Side-chain swaps in a minibinder against a Streptomyces CAP domain-containing protein

The starting design was a 71-residue minibinder that met its target, a CAP domain-containing protein from Streptomyces, through its first helix and the following loop.

Target sequence: MSAVNRHRARAGCPPVAGRRALHRAARGHSAYLSRIGRLSHRGRDGSSPWGRVQATGYRPGPVGENVVAGPAGPRQAVRSWMRSAPHRAVILNCRYTHAGVGVVRGRGGPWWTLVMASGRRG

Starting binder: MKTEKELNKVLNEVLSDKFGISGPGPENWPKPGAKEMYEEILEELKKRLDPESFKKIEKKVKKDYEEFLKQ

Backbone model:
Amino acid sequence: MSAVNRHRARAGCPPVAGRRALHRAARGHSAYLSRIGRLSHRGRDGSSPWGRVQATGYRPGPVGENVVAGPAGPRQAVRSWMRSAPHRAVILNCRYTHAGVGVVRGRGGPWWTLVMASGRRG
Amino acid sequence: MKTEKELNKVLNEVLSDKFGISGPGPENWPKPGAKEMYEEILEELKKRLDPESFKKIEKKVKKDYEEFLKQ
């Protein structure tokens, strides 16, 4: 989380707080990516990032997800996303208030998923 | 030609599949944050929509991107 929040602070966004439910969603997706051996935002049974977050019991509003395979640590994974404009846009979306990260080893990995969300009020 | 609701559904599918961004409705969908993102969104929409429907949603996507560039 610290690397994500460092970049967000420089962009004028509020920090995101970790949430157990989002860590579960992210780890589950990384496990799926490891099994299929490729990056995808579609999960098992065609699920979307929003659907995977909802399934944890977290009540999501907007959801954003970044995935990458290869980086050995979280700082390197975040640096990789920040070098890509579409992935950077997810991290720097100031509407997100919560995040979760998952990493799973395996062939072609490590497989990283960052999930960012804000909750629906109410 | 598709309705606005049907067009928004296709746009949501493109945003989710290509960029991992999704939400419960259009007001929660982020705008394109990069030229590459904008171009890929339009390419995918063109593949999925008839020409008249594409022209309708293209105007919305272009407007959203132009608003992003002003930030």

From that helix, binder Asp17 formed a salt bridge with target Arg42, and Phe19 rested against target Pro86. In the binder's loop, Gly20 and Ser22 made backbone-to-backbone hydrogen bonds with Glu65 and Val63, respectively, on a target strand. Ser22 also bonded to the backbone of target Trp50, Pro24 lay against target Gly61, and Asn28 and the Glu27 backbone bonded to target Arg95.

All structures and outcomes here are model predictions, unverified by experiment. Each mutant was built on and compared with the reference, meaning the best design so far. Residues belong to the binder unless marked as the target's.

1. The Asp17Tyr/Ser22Met mutant was predicted to bind far less tightly than the starting design. The swaps removed the charge that paired with target Arg42 and the hydroxyl that bonded to target Trp50. No reliable pose emerged, and either loss could have been responsible.

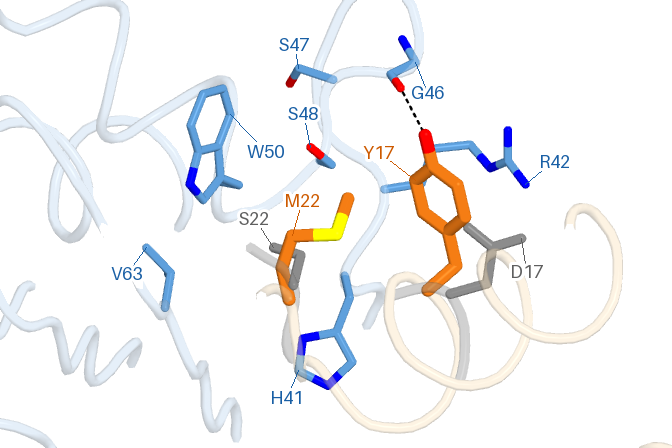
Asp17Tyr/Ser22Met, with old side chains in gray, new ones in orange, and target residues including Arg42, Trp50 and Val63 in blue. These views use one predicted model apiece and draw its polar contacts as dashes; the text goes by what most predictions agree on, which may be fewer bonds.

2. Predicted affinity after Glu27Phe/Asn28Gln: improved. Phe27 made no lasting contact, and the backbone bond to target Arg95 now came from Pro26. Gln28 kept the hydrogen bond to target Arg95, lay against that residue and also bonded to target Asn93. Glutamine's extra methylene plausibly supplied the reach, though neither swap was tested alone. This mutant became the reference.

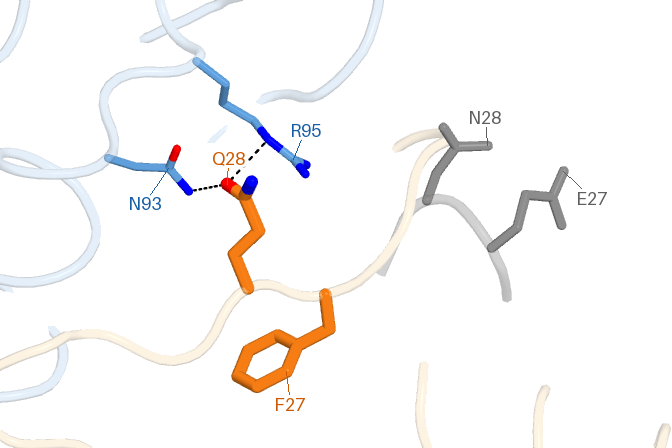
Glu27Phe/Asn28Gln beside target Asn93 and Arg95, with the old binder laid onto the new pose.

3. Phe27Glu/Gln28Pro — computed call: worse. Position 27 still had no steady partner. Pro28 touched target Asn93 but lacked an amide to maintain glutamine's hydrogen bonds. Pro26 traded its bond to target Arg95 for packing, and Met37 lost contact with target Pro86. A new bond from the Pro32 backbone to target Arg88 apparently did not compensate.

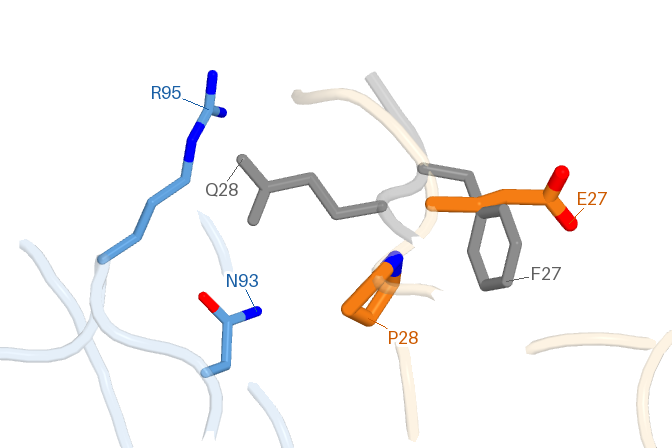
Phe27Glu/Gln28Pro with target Asn93 and Arg95.

4. The Phe19Leu/Gly25Asp complex was modelled as less tight than the reference. Leu19 still met target Pro86. Where glycine had only grazed target Arg95, Asp25 gained a salt bridge and a backbone bond, but Gln28 lost its bond to target Asn93. That loss, or the missing aromatic ring, may have outweighed the gains.

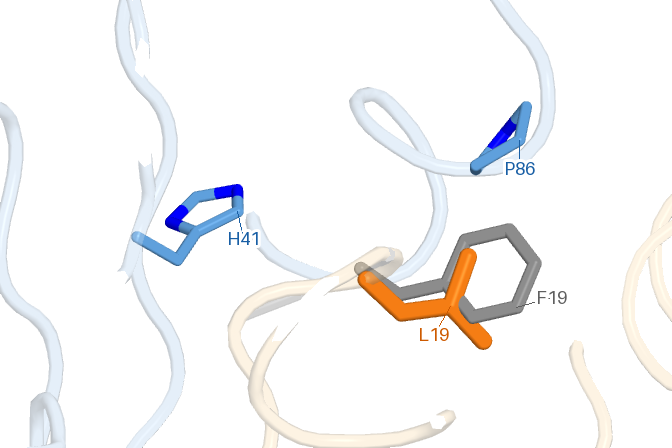
Phe19Leu with target His41 and Pro86.

5. Expected affinity after Gln28Ala/Pro30Tyr: reduced. Tyr30 kept proline's contact with target Ala89 and added target Leu92. Ala28, however, made none of glutamine's contacts, and the bond from Pro26 to target Arg95 disappeared. Extra packing seemed a poor exchange for that polar network.

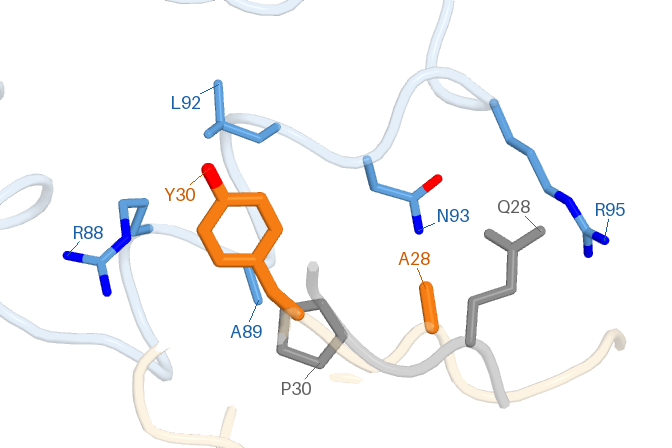
Gln28Ala/Pro30Tyr with target Ala89, Leu92, Asn93 and Arg95.

6. Glu40Tyr — predicted call: worse. On the second helix, Tyr40 settled against target Pro86, which glutamate had scarcely reached, and Glu36 gained contact with target Ala85. These added contacts did not explain the decline.

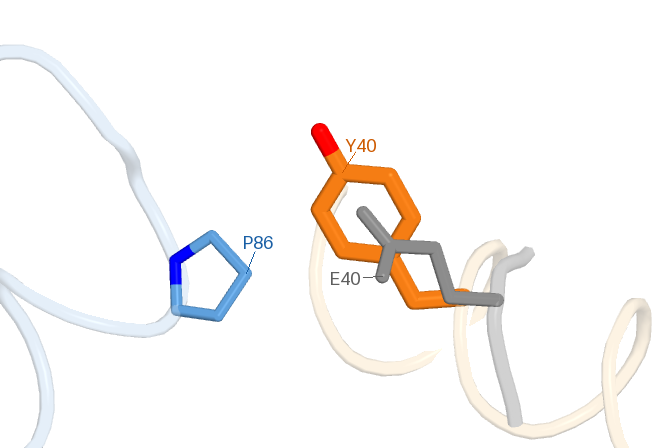
Glu40Tyr beside target Pro86.

7. The Phe19Pro/Pro24His mutant was predicted to bind much more weakly than the reference. Phe19 had covered target Pro86, and Pro24 had sat against target Trp50 and Gly61, but the mutant could not be placed with confidence. Proline may have distorted the first helix, while histidine may have loosened the loop.

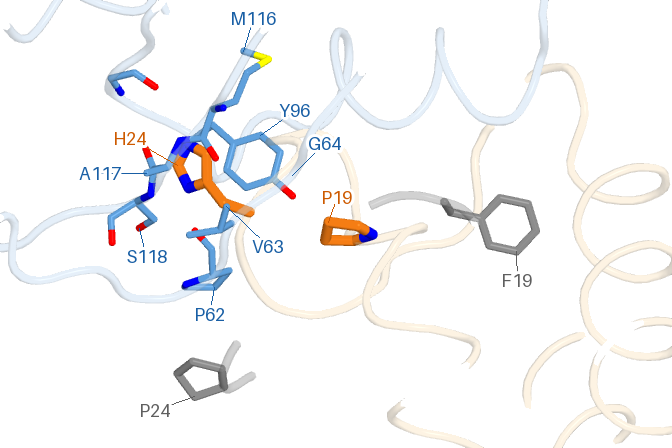
Phe19Pro/Pro24His laid onto the earlier design's pose, near target Pro62, Val63, Gly64 and Tyr96.

8. Computed affinity after Lys18Leu/Glu36Tyr: improved. Leu18 on the first helix only brushed target His41, as lysine had. On the second helix, Glu36 had hardly touched target Ala85, whereas Tyr36 packed against target Pro86. Aromatic rings suit proline's nonpolar face, making Tyr36 the likelier contributor, though it was not isolated. Both swaps were carried forward.

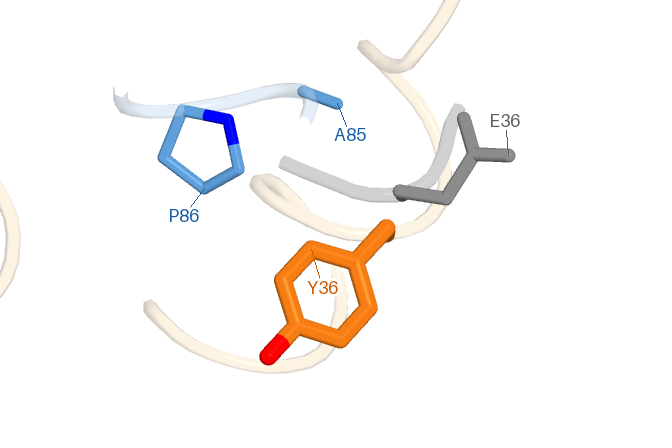
Glu36Tyr with target Ala85 and Pro86.

9. Ser22Arg/Arg48Trp — modelled call: far worse. Replacing Arg48 on the second helix removed a positive charge near target Arg42, yet no dependable pose remained. Arginine was probably too large for the spot where serine had bonded to target Trp50 and Val63, although Trp48 could also have hurt.

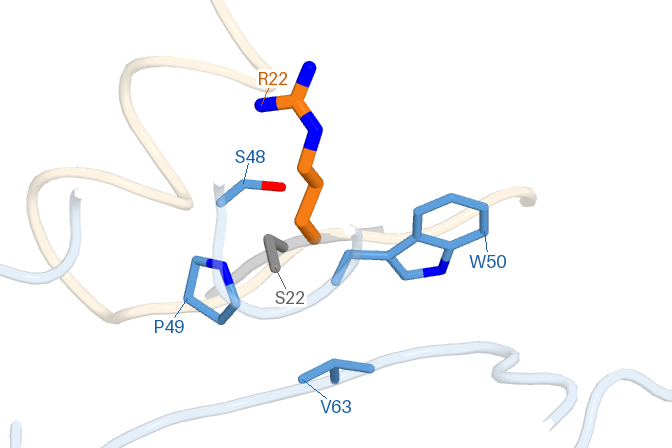
Ser22Arg with target Ser48, Pro49, Trp50 and Val63.

10. The Ser22Tyr mutant was expected to bind far less tightly than the reference. This swap alone left the pose uncertain. Tyrosine retains a hydroxyl, but at the end of a bulky ring it presumably could not reproduce serine's short reach to the backbone of target Trp50.

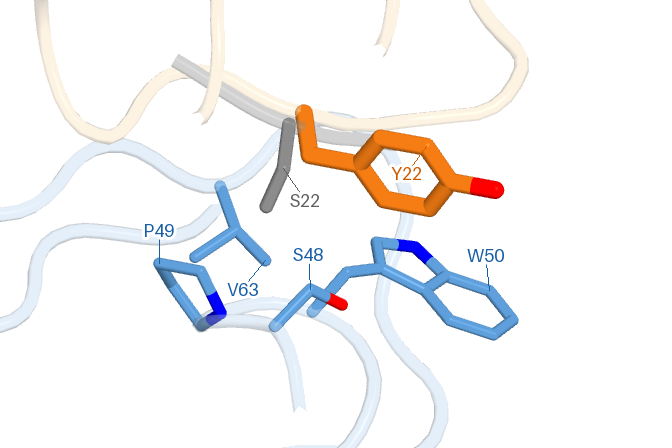
Ser22Tyr with target Ser48, Pro49, Trp50 and Val63.

11. Predicted affinity after Ser22Met/Gln28Tyr: greatly reduced. Met22 kept the backbone pairing with target Val63 and lay against target Ser48 and Trp50, but lost serine's side-chain bond. Pro24 also parted from target Trp50. Tyr28 merely skimmed target Ala89, Leu92 and Asn93, without glutamine's hydrogen bonds. Bulk appeared unable to replace well-placed polar groups.

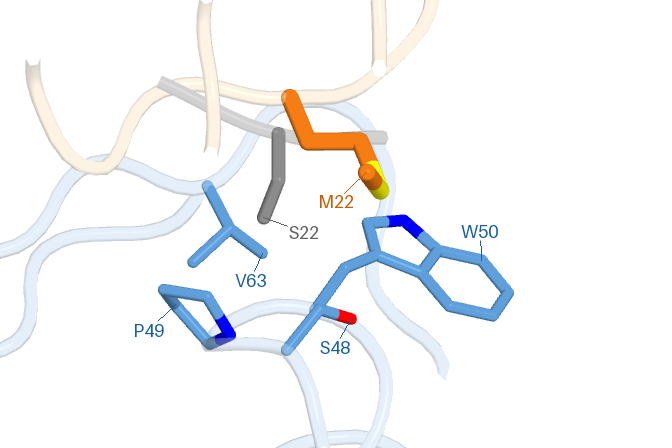
Ser22Met with target Ser48, Pro49, Trp50 and Val63.

12. Ser16Glu/Ile21Ala — computed call: far worse. Ser16 on the first helix had only grazed target His41, Ser48 and Pro49, and loop residue Ile21 target Val63 and Val90. The mutant had no trustworthy pose, which such light contacts did not explain. Glutamate may have crowded the interface, or isoleucine may have supported the loop.

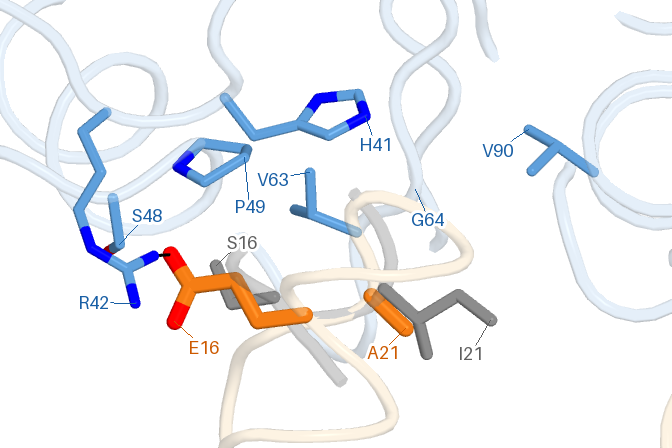
Ser16Glu/Ile21Ala with target His41, Ser48, Pro49, Val63 and Val90.

13. The Pro26Glu/Arg48Asp complex was predicted to be weaker than the reference. Glu26 preserved the backbone bond to target Arg95, and Asp48 removed the like charge near target Arg42 without finding a steady partner. The contacts offered no clear cause, though the loop may have benefited from proline's rigidity.

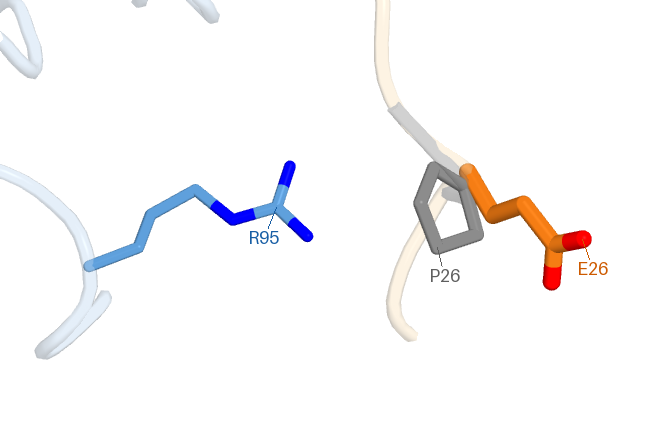
Pro26Glu beside target Arg95.

14. Modelled affinity after Asn8Pro/Gly20Asn: sharply reduced. Asn8 had made no steady target contact, whereas Gly20 had paired with the backbone of target Glu65. The mutant could not be placed reliably, perhaps because proline disrupted the first helix or asparagine obstructed that pairing.

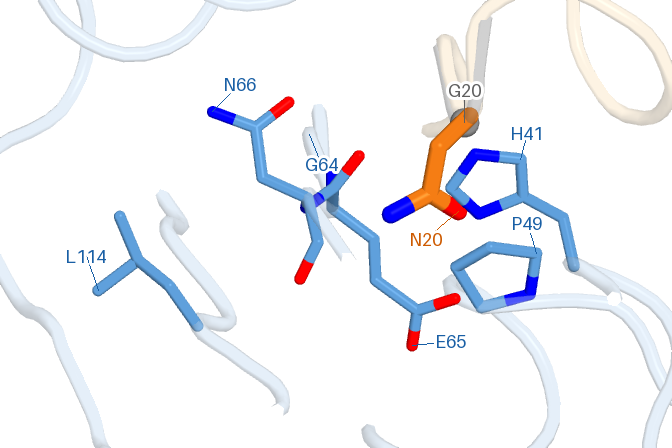
Gly20Asn laid onto the earlier design's pose, near target His41, Gly64, Glu65 and Asn66.

15. Gly20Glu — predicted call: far worse. With only the glycine changed, there was again no convincing pose. Charge repulsion from target Glu65 was possible, but the neutral asparagine mutant had also fared badly. A need for glycine's small size or backbone freedom would fit both results.

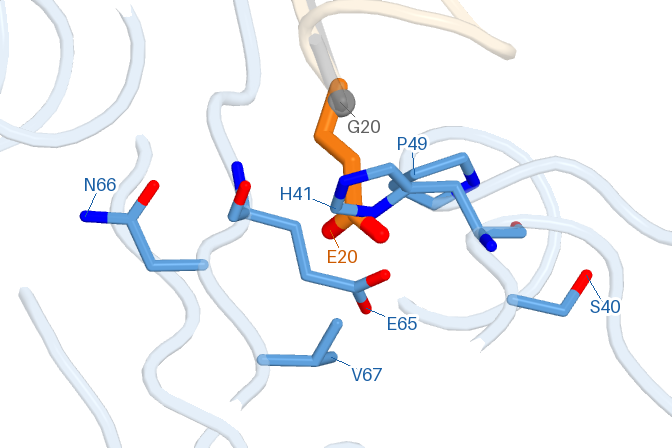
Gly20Glu laid onto the earlier design's pose, near target His41, Pro49 and Glu65.

16. The Pro32Asp mutant was predicted to bind more tightly than the reference. In the loop, Pro32 had made only glancing contact with target Ala85 and Arg88. Asp32 formed a salt bridge with that arginine on the target's helix, the likely source of the gain. This mutant became the reference.

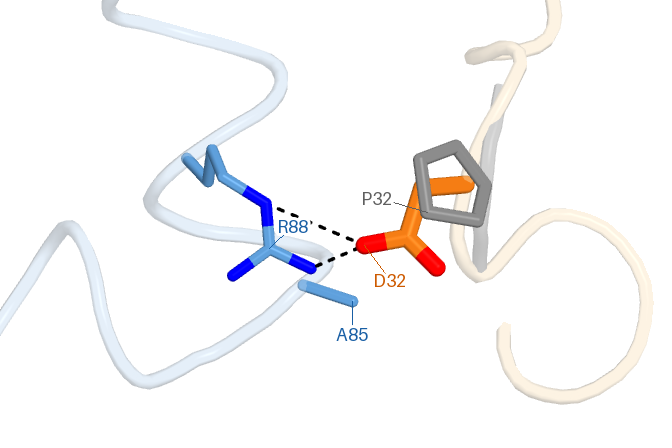
Pro32Asp with target Ala85 and Arg88.

17. Expected affinity after Ile21Trp/Pro26Trp: greatly reduced. Despite its size, Trp21 only brushed target Val63 and Tyr96, engaging as lightly as isoleucine had, and Trp26 lost the backbone bond to target Arg95. Ser22 gained a hydrogen bond to target Ser48 and packing against target Pro49 and Trp50, suggesting that the large rings had shifted the loop.

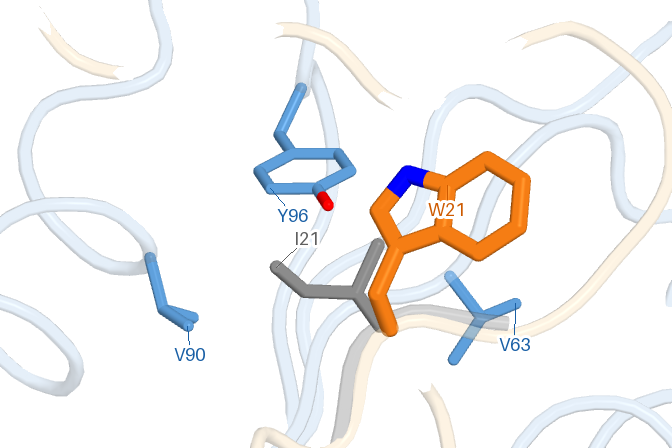
Ile21Trp with target Val63, Val90 and Tyr96.

18. Phe19Leu/Tyr36Phe — computed call: worse. Both positions still packed against target Pro86, so the contacts left the result unexplained. Both mutants carrying Leu19 had lost ground, hinting at a preference for phenylalanine, but the missing hydroxyl at position 36 could also have mattered.

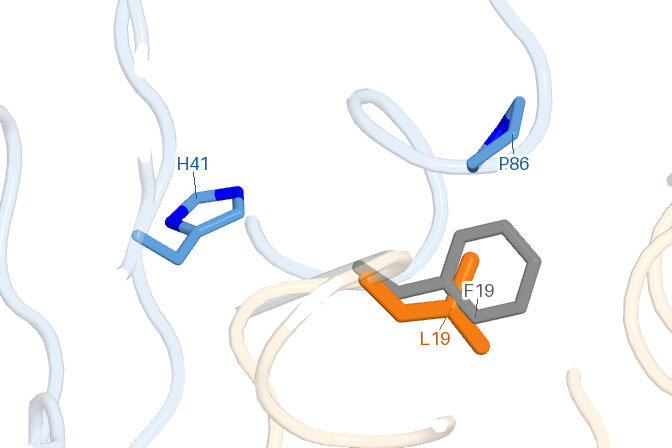
Phe19Leu beside target His41 and Pro86.

The best design was mutant 16, which carried Lys18Leu/Glu27Phe/Asn28Gln/Pro32Asp/Glu36Tyr. It was predicted to bind far better than the start, with a confidently modelled interface.

Final binder: MKTEKELNKVLNEVLSDLFGISGPGPFQWPKDGAKYMYEEILEELKKRLDPESFKKIEKKVKKDYEEFLKQ

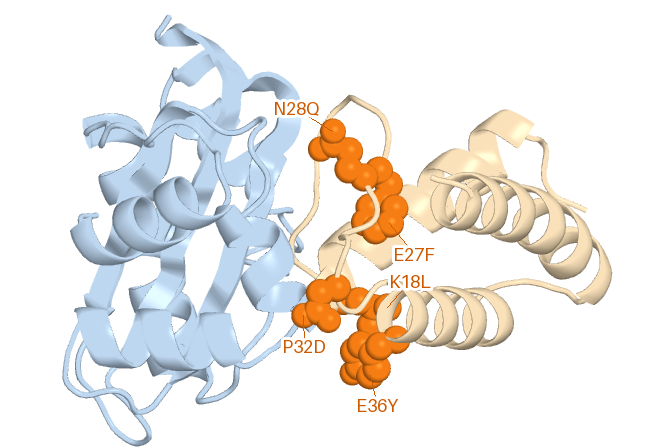
The whole final complex, with the target pale blue, the binder pale orange and side chains that differ from the start as orange spheres.

The predictions favored a binder loop fitted closely to the target strand, with glycine at position 20 pairing with target Glu65 and serine at 22 bonding to target Val63 and Trp50. Further along, they favored glutamine at 28 to reach target Asn93 and Arg95, and aspartate at 32 opposite target Arg88. Around target Pro86, the preferred design placed aromatic Phe19 and Tyr36 alongside Met37. It also retained Asp17 against target Arg42 and prolines at 24, 26 and 30, though none of these was tested alone.

The predictions disfavored larger side chains at 20 and 22, tyrosine at 40, and paired swaps that replaced Ile21 or Gln28 or put proline in the first helix. Added contacts did not reliably raise modelled affinity, particularly when they came at the cost of the loop's existing hydrogen bonds.